# Refining a nanobody against a bacterial core-binding domain

The starting design is a 122-residue nanobody, set with all three CDR loops against helices and loops of its target, a bacterial core-binding (CB) domain-containing protein.

Target sequence: MCCTASKEAVHRTVQSYRDAWRLFLRFTAKRRKRPVADLELEDFTEADVLSFLNHIEHERHSTTITRNCRLAALRSFFSFVAEHEPLAAKQCAEVLHVPFKLAWLDSL

Starting nanobody, numbered sequentially along the chain: QVQLVESGGGSVQAGGSLRLSCAASGSNASKYTLGWYRQAPGKQRELVAAISSRGRTLYADFVKGRFTISRDNAKNTVYLQMNSLKPEDTAVYYCKAVFILRGADGGDLDYWGQGTQVTVSS

Folding the sequences together gives this model.
């Protein structure tokens, strides 16, 4: 889980969420062979999230902590979407079921 | 920015029909999810129907096949065909446009029309 311990940590966490979203957006565009500008909300399914998380773990060698921070940012985005876009509510609920991994797996 | 202009509201007898229109103008209007909401006096605004830029639709349970949402991307216009109208459908109907991906970068997420009155008499 991402930590928010101070005002500086909160600001960096918000920036990290925006960075995670942009990384996911670029990954999805490449995977779907479409320009970023042509992506629509329907293009960001649970399968796309799982593919992204697998990519950062296995091809970019991100830690479990980093994976979970990226997932937390994406879940925050999809929670926000669910509040504003009823058409996407089921899609968002599916993403919100993607589990976090245990953080100490990296320490083994 | 997106501007929304609603039309087609009015008064009708129960069992009658109305067709609401909402013309969306502005940059990338064709990429917005468009929808209809309604608000009766003393009640919360509620979703009636929504349609994505790619034509996927969602209807509120109370619609039960009586209303049909459609869009014309060439005109950037969304329609709500309302059939078998009941007195409980009396409300102000609002058009909404949402482009969530733009809002993730800090821009405006959604835009509302001014509303159009629909009145259904017994």
């Amino acid at each position: 889980m991402c930590c928010t311990a101070s005002k500086e940590a909160v600001h960096r966490t918000v920036q990290s969420y925006r960075d995670a979203w942009r990384l996911f957006l670029r990954f999805t565009a490449k995977r779907r062979k479409r320009p970023v500008a042509d992506l629509e909300l329907e293009d960001f399914t649970e399968a796309d999230v799982l593919s992204f998380l697998n990519h950062i773990e296995h091809e970019r060698h991100s830690t479990t902590i980093t994976r979970n921070c990226r997932l937390a940012a994406l879940r925050s985005f999809f929670s926000f979407v669910a509040e504003h876009e009823p058409l996407a509510a089921k899609q968002c609920a599916e993403v919100l079921h993607v589990p976090f991994k245990l953080a100490w797996l990296d320490s083994l | 920015q997106v501007q929304l202009v609603e039309s087609g509201g009015g008064s009708v007898q129960a069992g009658g029909s109305l067709r609401l229109s909402c013309a969306a103008s502005g940059s990338n209007a064709s990429k917005y999810t468009l929808g209809w909401y309604r608000q009766a006096p003393g009640k919360q605004r509620e979703l009636v129907a929504a349609i994505s830029s790619r034509g996927r639709t969602l209807y509120a349970d109370f619609v039960k096949g009586r209303f049909t949402i459609s869009r014309d991307n060439a005109k950037n216009t969304v329609y709500l065909q309302m059939n078998s109208l009941k007195p409980e459908d009396t409300a102000v109907y609002y058009c909404k446009a949402v482009f969530i991906l733009r809002g993730a970068d800090g821009g405006d997420l959604d835009y509302w029309g001014q509303g159009t009155q629909v009145t259904v008499s017994s």

In CDR1, K31 forms a salt bridge with target D38, and T33 rests against target E85. CDR2 meets an acidic patch: S52 and R56 engage target E42, S53 and R54 engage E40, and R54 also pairs with D43. Binder L47, A50 and L58 cover target P86 and L87. In CDR3, I100, L101 and L109 lie against a largely hydrophobic surface that includes target W21, F44, F77 and F80.

Every structure and binding change here is a computational prediction, not an observation. Mutations are always in the binder, and each variant is built on the best so far, called the working design.

## 1. T33V, S52Y and L101I

Where should this variant rank against the starting design?

Result: Below it in predicted binding, so the start remains the working design.

The model finds no reliable binding arrangement. Valine removes a hydroxyl beside target E85, tyrosine adds bulk where serine hydrogen-bonded to E42, and isoleucine reshapes a side chain that touched W21, E40 and F44. Any of these could be responsible.

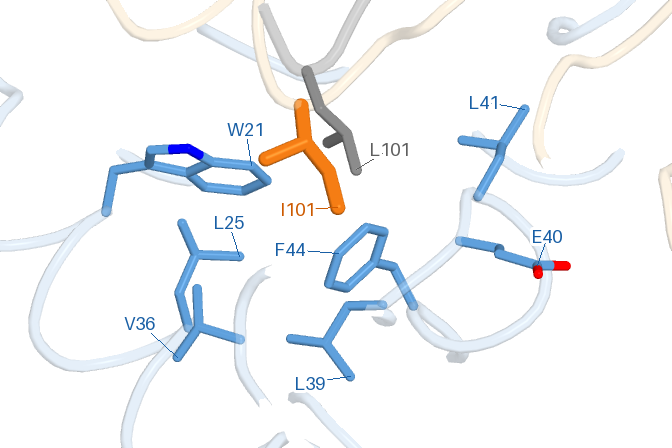
L101I near target W21, E40 and F44, with the old side chain gray, the new one orange and target residues blue. Here and below, any dashes link polar atoms that lie close in one sampled model; some don't hold up in repeat predictions, and the text doesn't count them.

## 2. K96R

Is K96R, at the base of CDR3, an upgrade?

Result: Yes, a predicted upgrade, and it joins the working design.

Both residues hydrogen-bond to the backbone of target H84, so the contacts leave the gain unexplained. Arginine's longer reach and extra donors may offer better geometry.

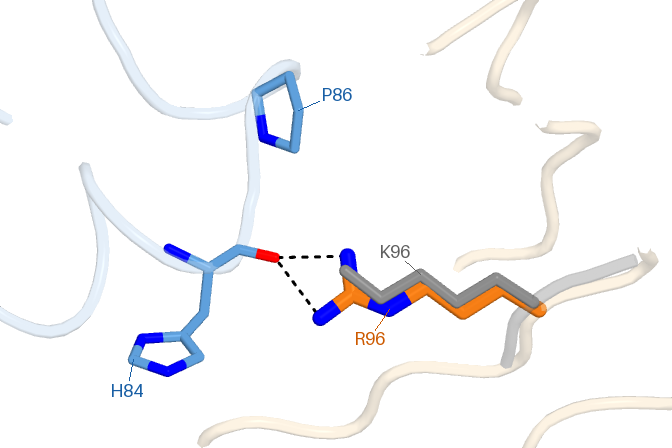
K96R beside target H84 and P86.

## 3. T33R, L58Y and L101F

Is this variant expected to bind more strongly or more weakly?

Result: Far more weakly, by prediction.

No dependable pose emerges. All three side chains grow at existing contacts: 33 against target E85, 58 against P86 and L87, and 101 against W21, E40 and F44. Crowding is plausible, but no single mutation can be blamed.

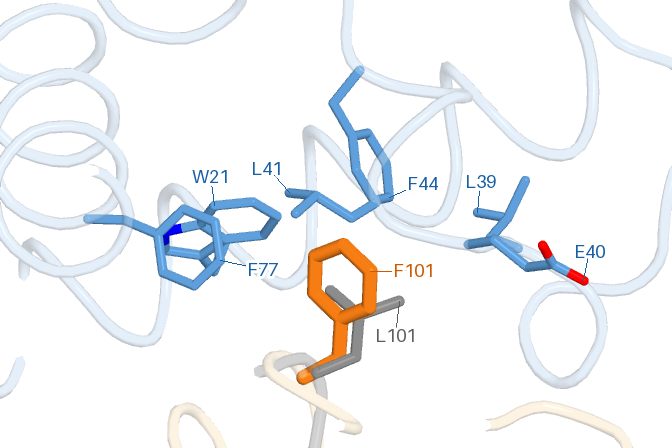
L101F near target W21, E40, F44 and F77.

## 4. S52R

Would S52R, in CDR2, leave binding unaffected?

Result: No, predicted binding drops sharply.

Serine hydrogen-bonds to target E42, and arginine might seem a natural partner for that acid. Yet this mutation alone leaves the model unable to place the nanobody with confidence, suggesting that size matters more than charge here.

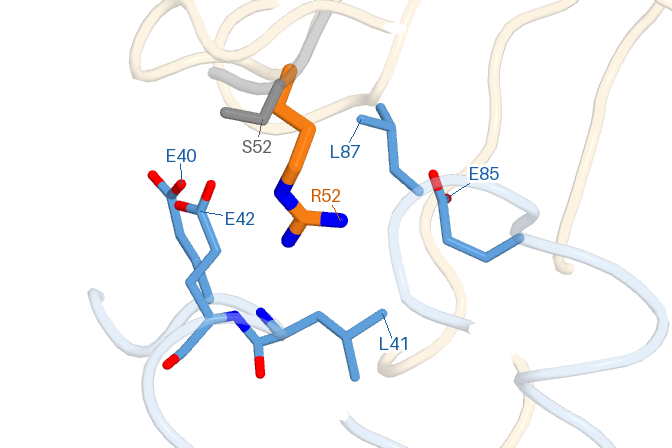
S52R near target E40, E42 and E85.

## 5. T33E, L58I and I100Y

What is the effect of these mutations on binding?

Result: Negative, the model predicts.

Binder I58 keeps leucine's contacts with target P86 and L87. Y100 touches more of the target than isoleucine did and hydrogen-bonds to E85 and the H84 backbone. However, E33 brings a negative charge close to target E85, and binder L101 loses W21. Repulsion may outweigh the added contacts, though the effects cannot be separated.

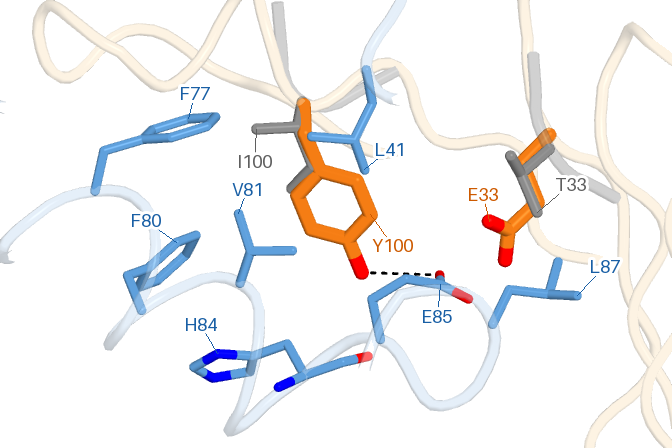
I100Y and T33E near target F77, F80, H84 and E85.

## 6. T33N

Where does T33N stand relative to the working design?

Result: Above it in predicted binding, so N33 is carried forward.

Threonine only rested against target E85. Asparagine hydrogen-bonds to it and also touches L87. A neutral donor appears to suit this acid, enough to offset binder R56 no longer packing against target E42.

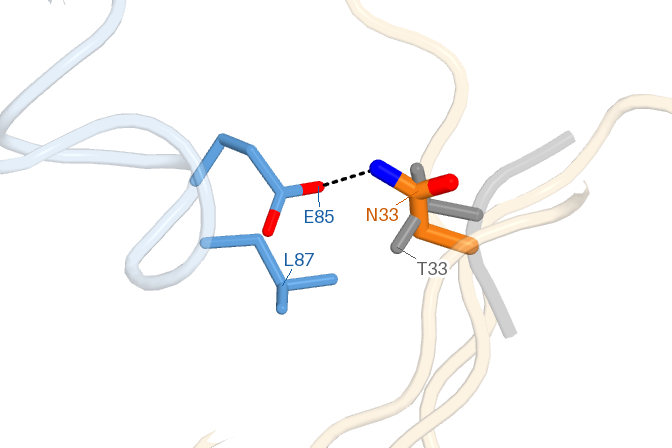
T33N beside target E85 and L87.

## 7. N28L, N33S and R102I

Do these mutations make an upgrade?

Result: Yes, a predicted upgrade, and all three are kept.

Position 28 makes no lasting contact either way, and S33 preserves the hydrogen bond to target E85. In CDR3, R102 had no stable partner, whereas I102 nestles against target W21, E40, F44 and F77.

The loop's contacts shift around it. Binder A104 gains target Y17 and R18, and D105 forms a salt bridge with R18, while L101 gives up W21 and E40, and L109 leaves F80. Covering aromatic rings with isoleucine is a likely benefit, although this variant does not isolate it.

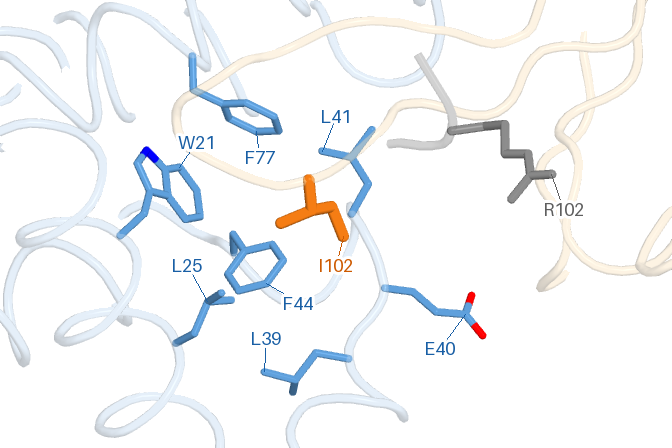
R102I near target W21, E40, F44 and F77, with the old binder laid onto the new pose.

## 8. G106R

Does G106R, in CDR3, make binding stronger or weaker?

Result: Weaker, according to the model.

Glycine only grazes target F80, and arginine finds no lasting partner. Binder A104 loses Y17 and W21, and I100 trades E85 for V81, while I102 gains L25. Glycine may permit a backbone shape that seats the loop.

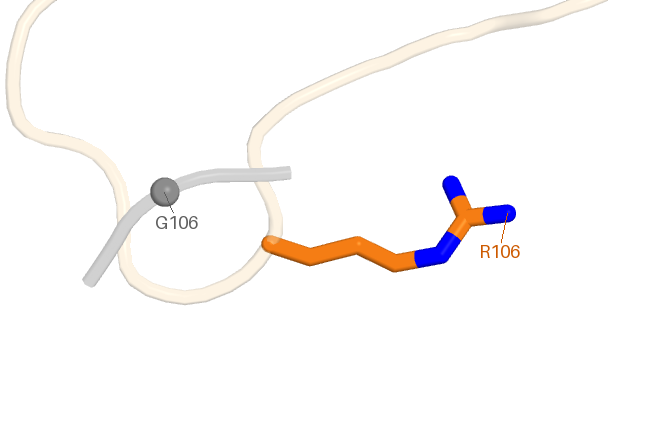
G106R with the old binder laid onto the new pose and no target residue close enough to draw.

## 9. I102L and G107E

Would binding be unchanged by this pair?

Result: No, it is predicted to fall steeply.

Binder L102 touches target L25 but none of isoleucine's partners, W21, E40, F44 and F77. E107 finds no steady contact where glycine brushed F80, and A104 again loses Y17 and W21. Altered branching at 102, loss of the flexible glycine, or both may displace the loop.

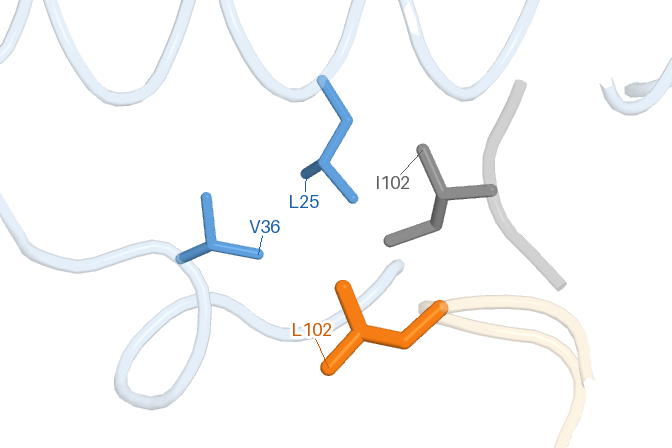
I102L near target L25 and V36, with the old binder laid onto the new pose.

## 10. S52F and R96N

What effect should these mutations have on binding?

Result: Strongly negative in the prediction.

No trustworthy pose is found. Phenylalanine cannot replace serine's hydrogen bond to target E42, and asparagine may be too short to reach the H84 backbone. Their shares are unknown, but tyrosine, arginine and phenylalanine at 52 have each accompanied an unresolved pose.

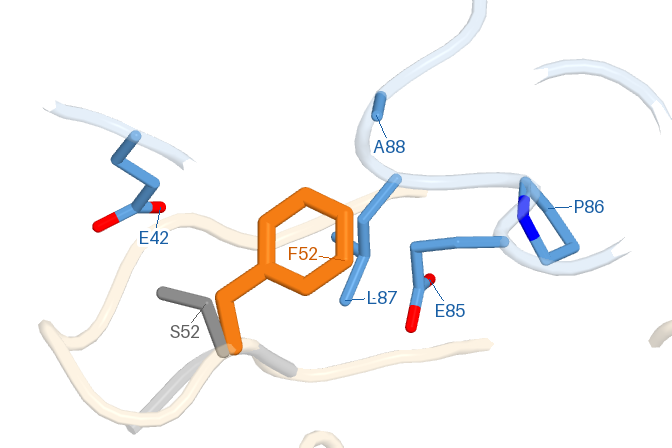
S52F near target E42, E85 and L87, with the variant laid onto the earlier design's pose.

## 11. D105R

How does D105R, in CDR3, compare with the working design?

Result: About level in predicted binding, so D105 stays.

The salt bridge with target R18 disappears, and the new arginine settles on no partner. The bridge apparently contributes little, perhaps because water competes for exposed charges.

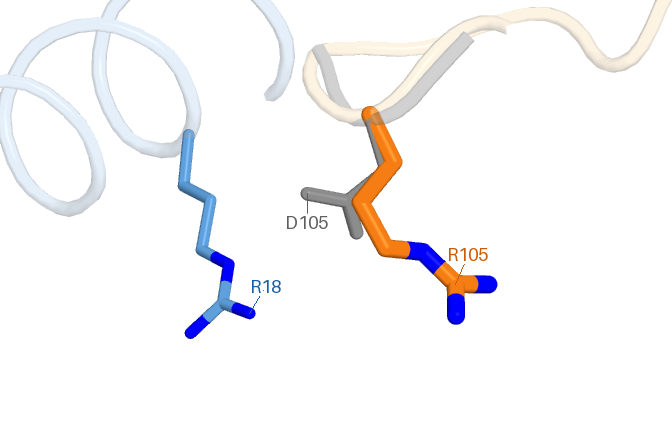
D105R near target R18.

## 12. D105E

Is D105E an upgrade?

Result: No, more of a predicted sidegrade, and it is not adopted.

Glutamate keeps the salt bridge with target R18. Its extra length brings no evident advantage.

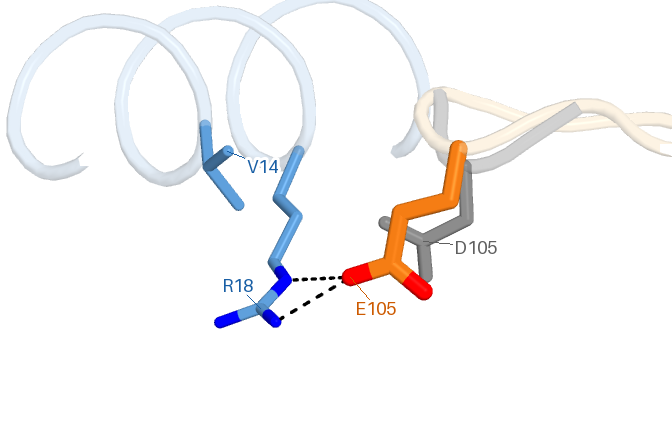
D105E near target V14 and R18.

## 13. V98L and D108S

Stronger or weaker: which describes binding with these CDR3 mutations?

Result: Stronger, by prediction, and both enter the working design.

Valine scarcely reached target H84 and E85, while the longer leucine packs against E85. S108 keeps aspartate's contact with F80 but lets go of H84. Filling a gap and removing a charge beside an aromatic ring could each help.

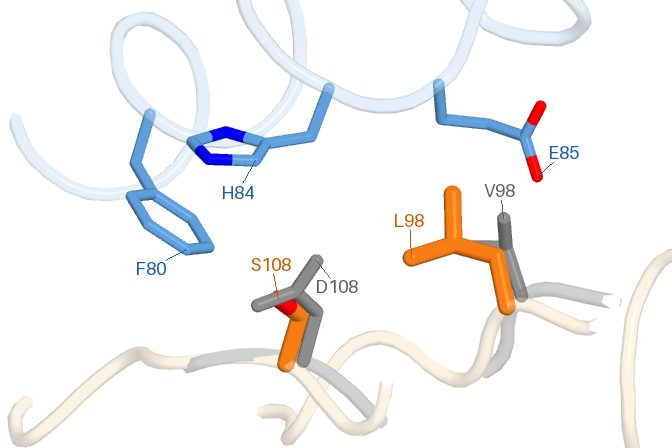
D108S and V98L near target F80, H84 and E85.

## 14. I51L

Would I51L, in CDR2, leave binding as it is?

Result: Yes, essentially unaffected in the model, so I51 stays.

Either side chain only skims target L87. Elsewhere, binder K31 exchanges a salt bridge with E40 for a hydrogen bond to the A37 backbone, L98 gains H84, and I100 loses E85. These shifts seem to balance.

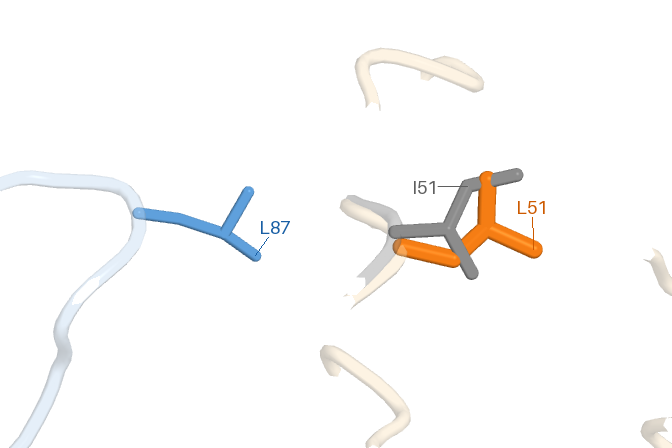
I51L beside target L87.

## 15. D105S

What does D105S do to binding?

Result: The predicted effect is neutral, and aspartate is retained.

Serine drops the salt bridge with target R18 and adds no lasting contact. Acidic, basic and uncharged residues all fare alike here, reinforcing the inference that this bridge is dispensable.

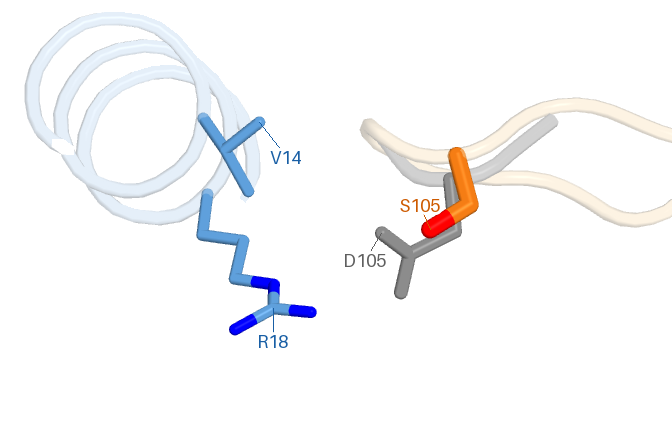
D105S near target V14 and R18.

## 16. I102L, A104M and G107T

Where should this variant rank against the working design?

Result: Below it in predicted binding, so none of the three is kept.

Binder L102 holds target F44 and gains L41, but loses W21 and E40. Alanine at 104 fitted against Y17, R18 and W21, whereas methionine merely brushes R18 and F77. T107, like glycine, hardly touches F80. Losing both contacts with W21 may matter. Leucine at 102 has fared poorly twice, though always alongside a mutation at 107.

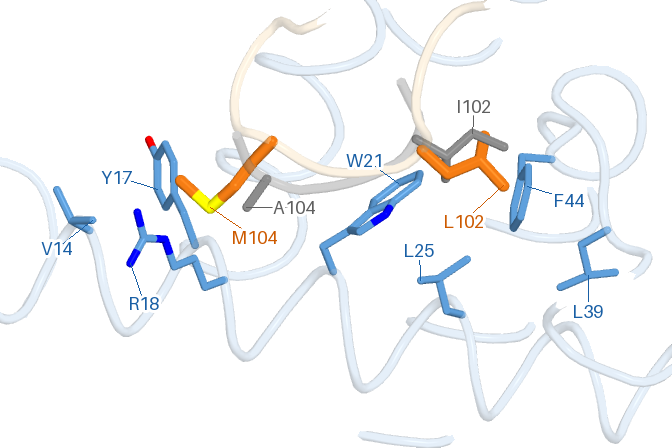
I102L and A104M near target Y17, R18, W21 and F44.

## The final design

The best design is variant 13, which carries N28L, T33S, K96R, V98L, R102I and D108S. Its interface is confidently modelled, and it is predicted to bind far better than the start.

Final sequence: QVQLVESGGGSVQAGGSLRLSCAASGSLASKYSLGWYRQAPGKQRELVAAISSRGRTLYADFVKGRFTISRDNAKNTVYLQMNSLKPEDTAVYYCRALFILIGADGGSLDYWGQGTQVTVSS

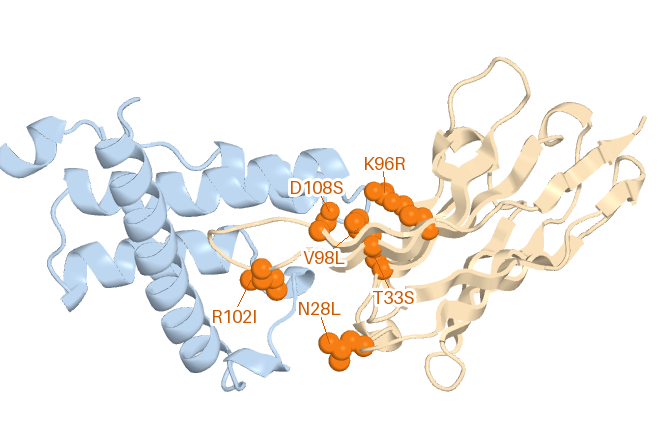
The final complex, with the target pale blue, the binder pale orange and side chains that differ from the start as orange spheres.

## What this target wants

The predictions favor close-fitting nonpolar side chains on the target's aromatic surface: binder I100 against L41 and F77, I102 against W21 and F44, and a small A104 against Y17 and W21. Hydrophobic L47, A50 and L58 cover target P86 and L87. Leucine at 98 and serine at 108 are favored as a pair.

On the acidic side, the predictions favor compact, neutral hydrogen-bond donors: serine at 52 for target E42, and asparagine or serine at 33 for E85. Binder K31, R54 and R56 supply salt bridges to E40, D43 and E42, while arginine at 96 suits the H84 backbone. Position 105 tolerates varied chemistry.

The clearest things to avoid are bulk at 52 and arginine in place of G106. Charge at 33, leucine at 102, a larger residue at 104 and replacement of G107 also look unfavorable, though each appears only in combination with other mutations.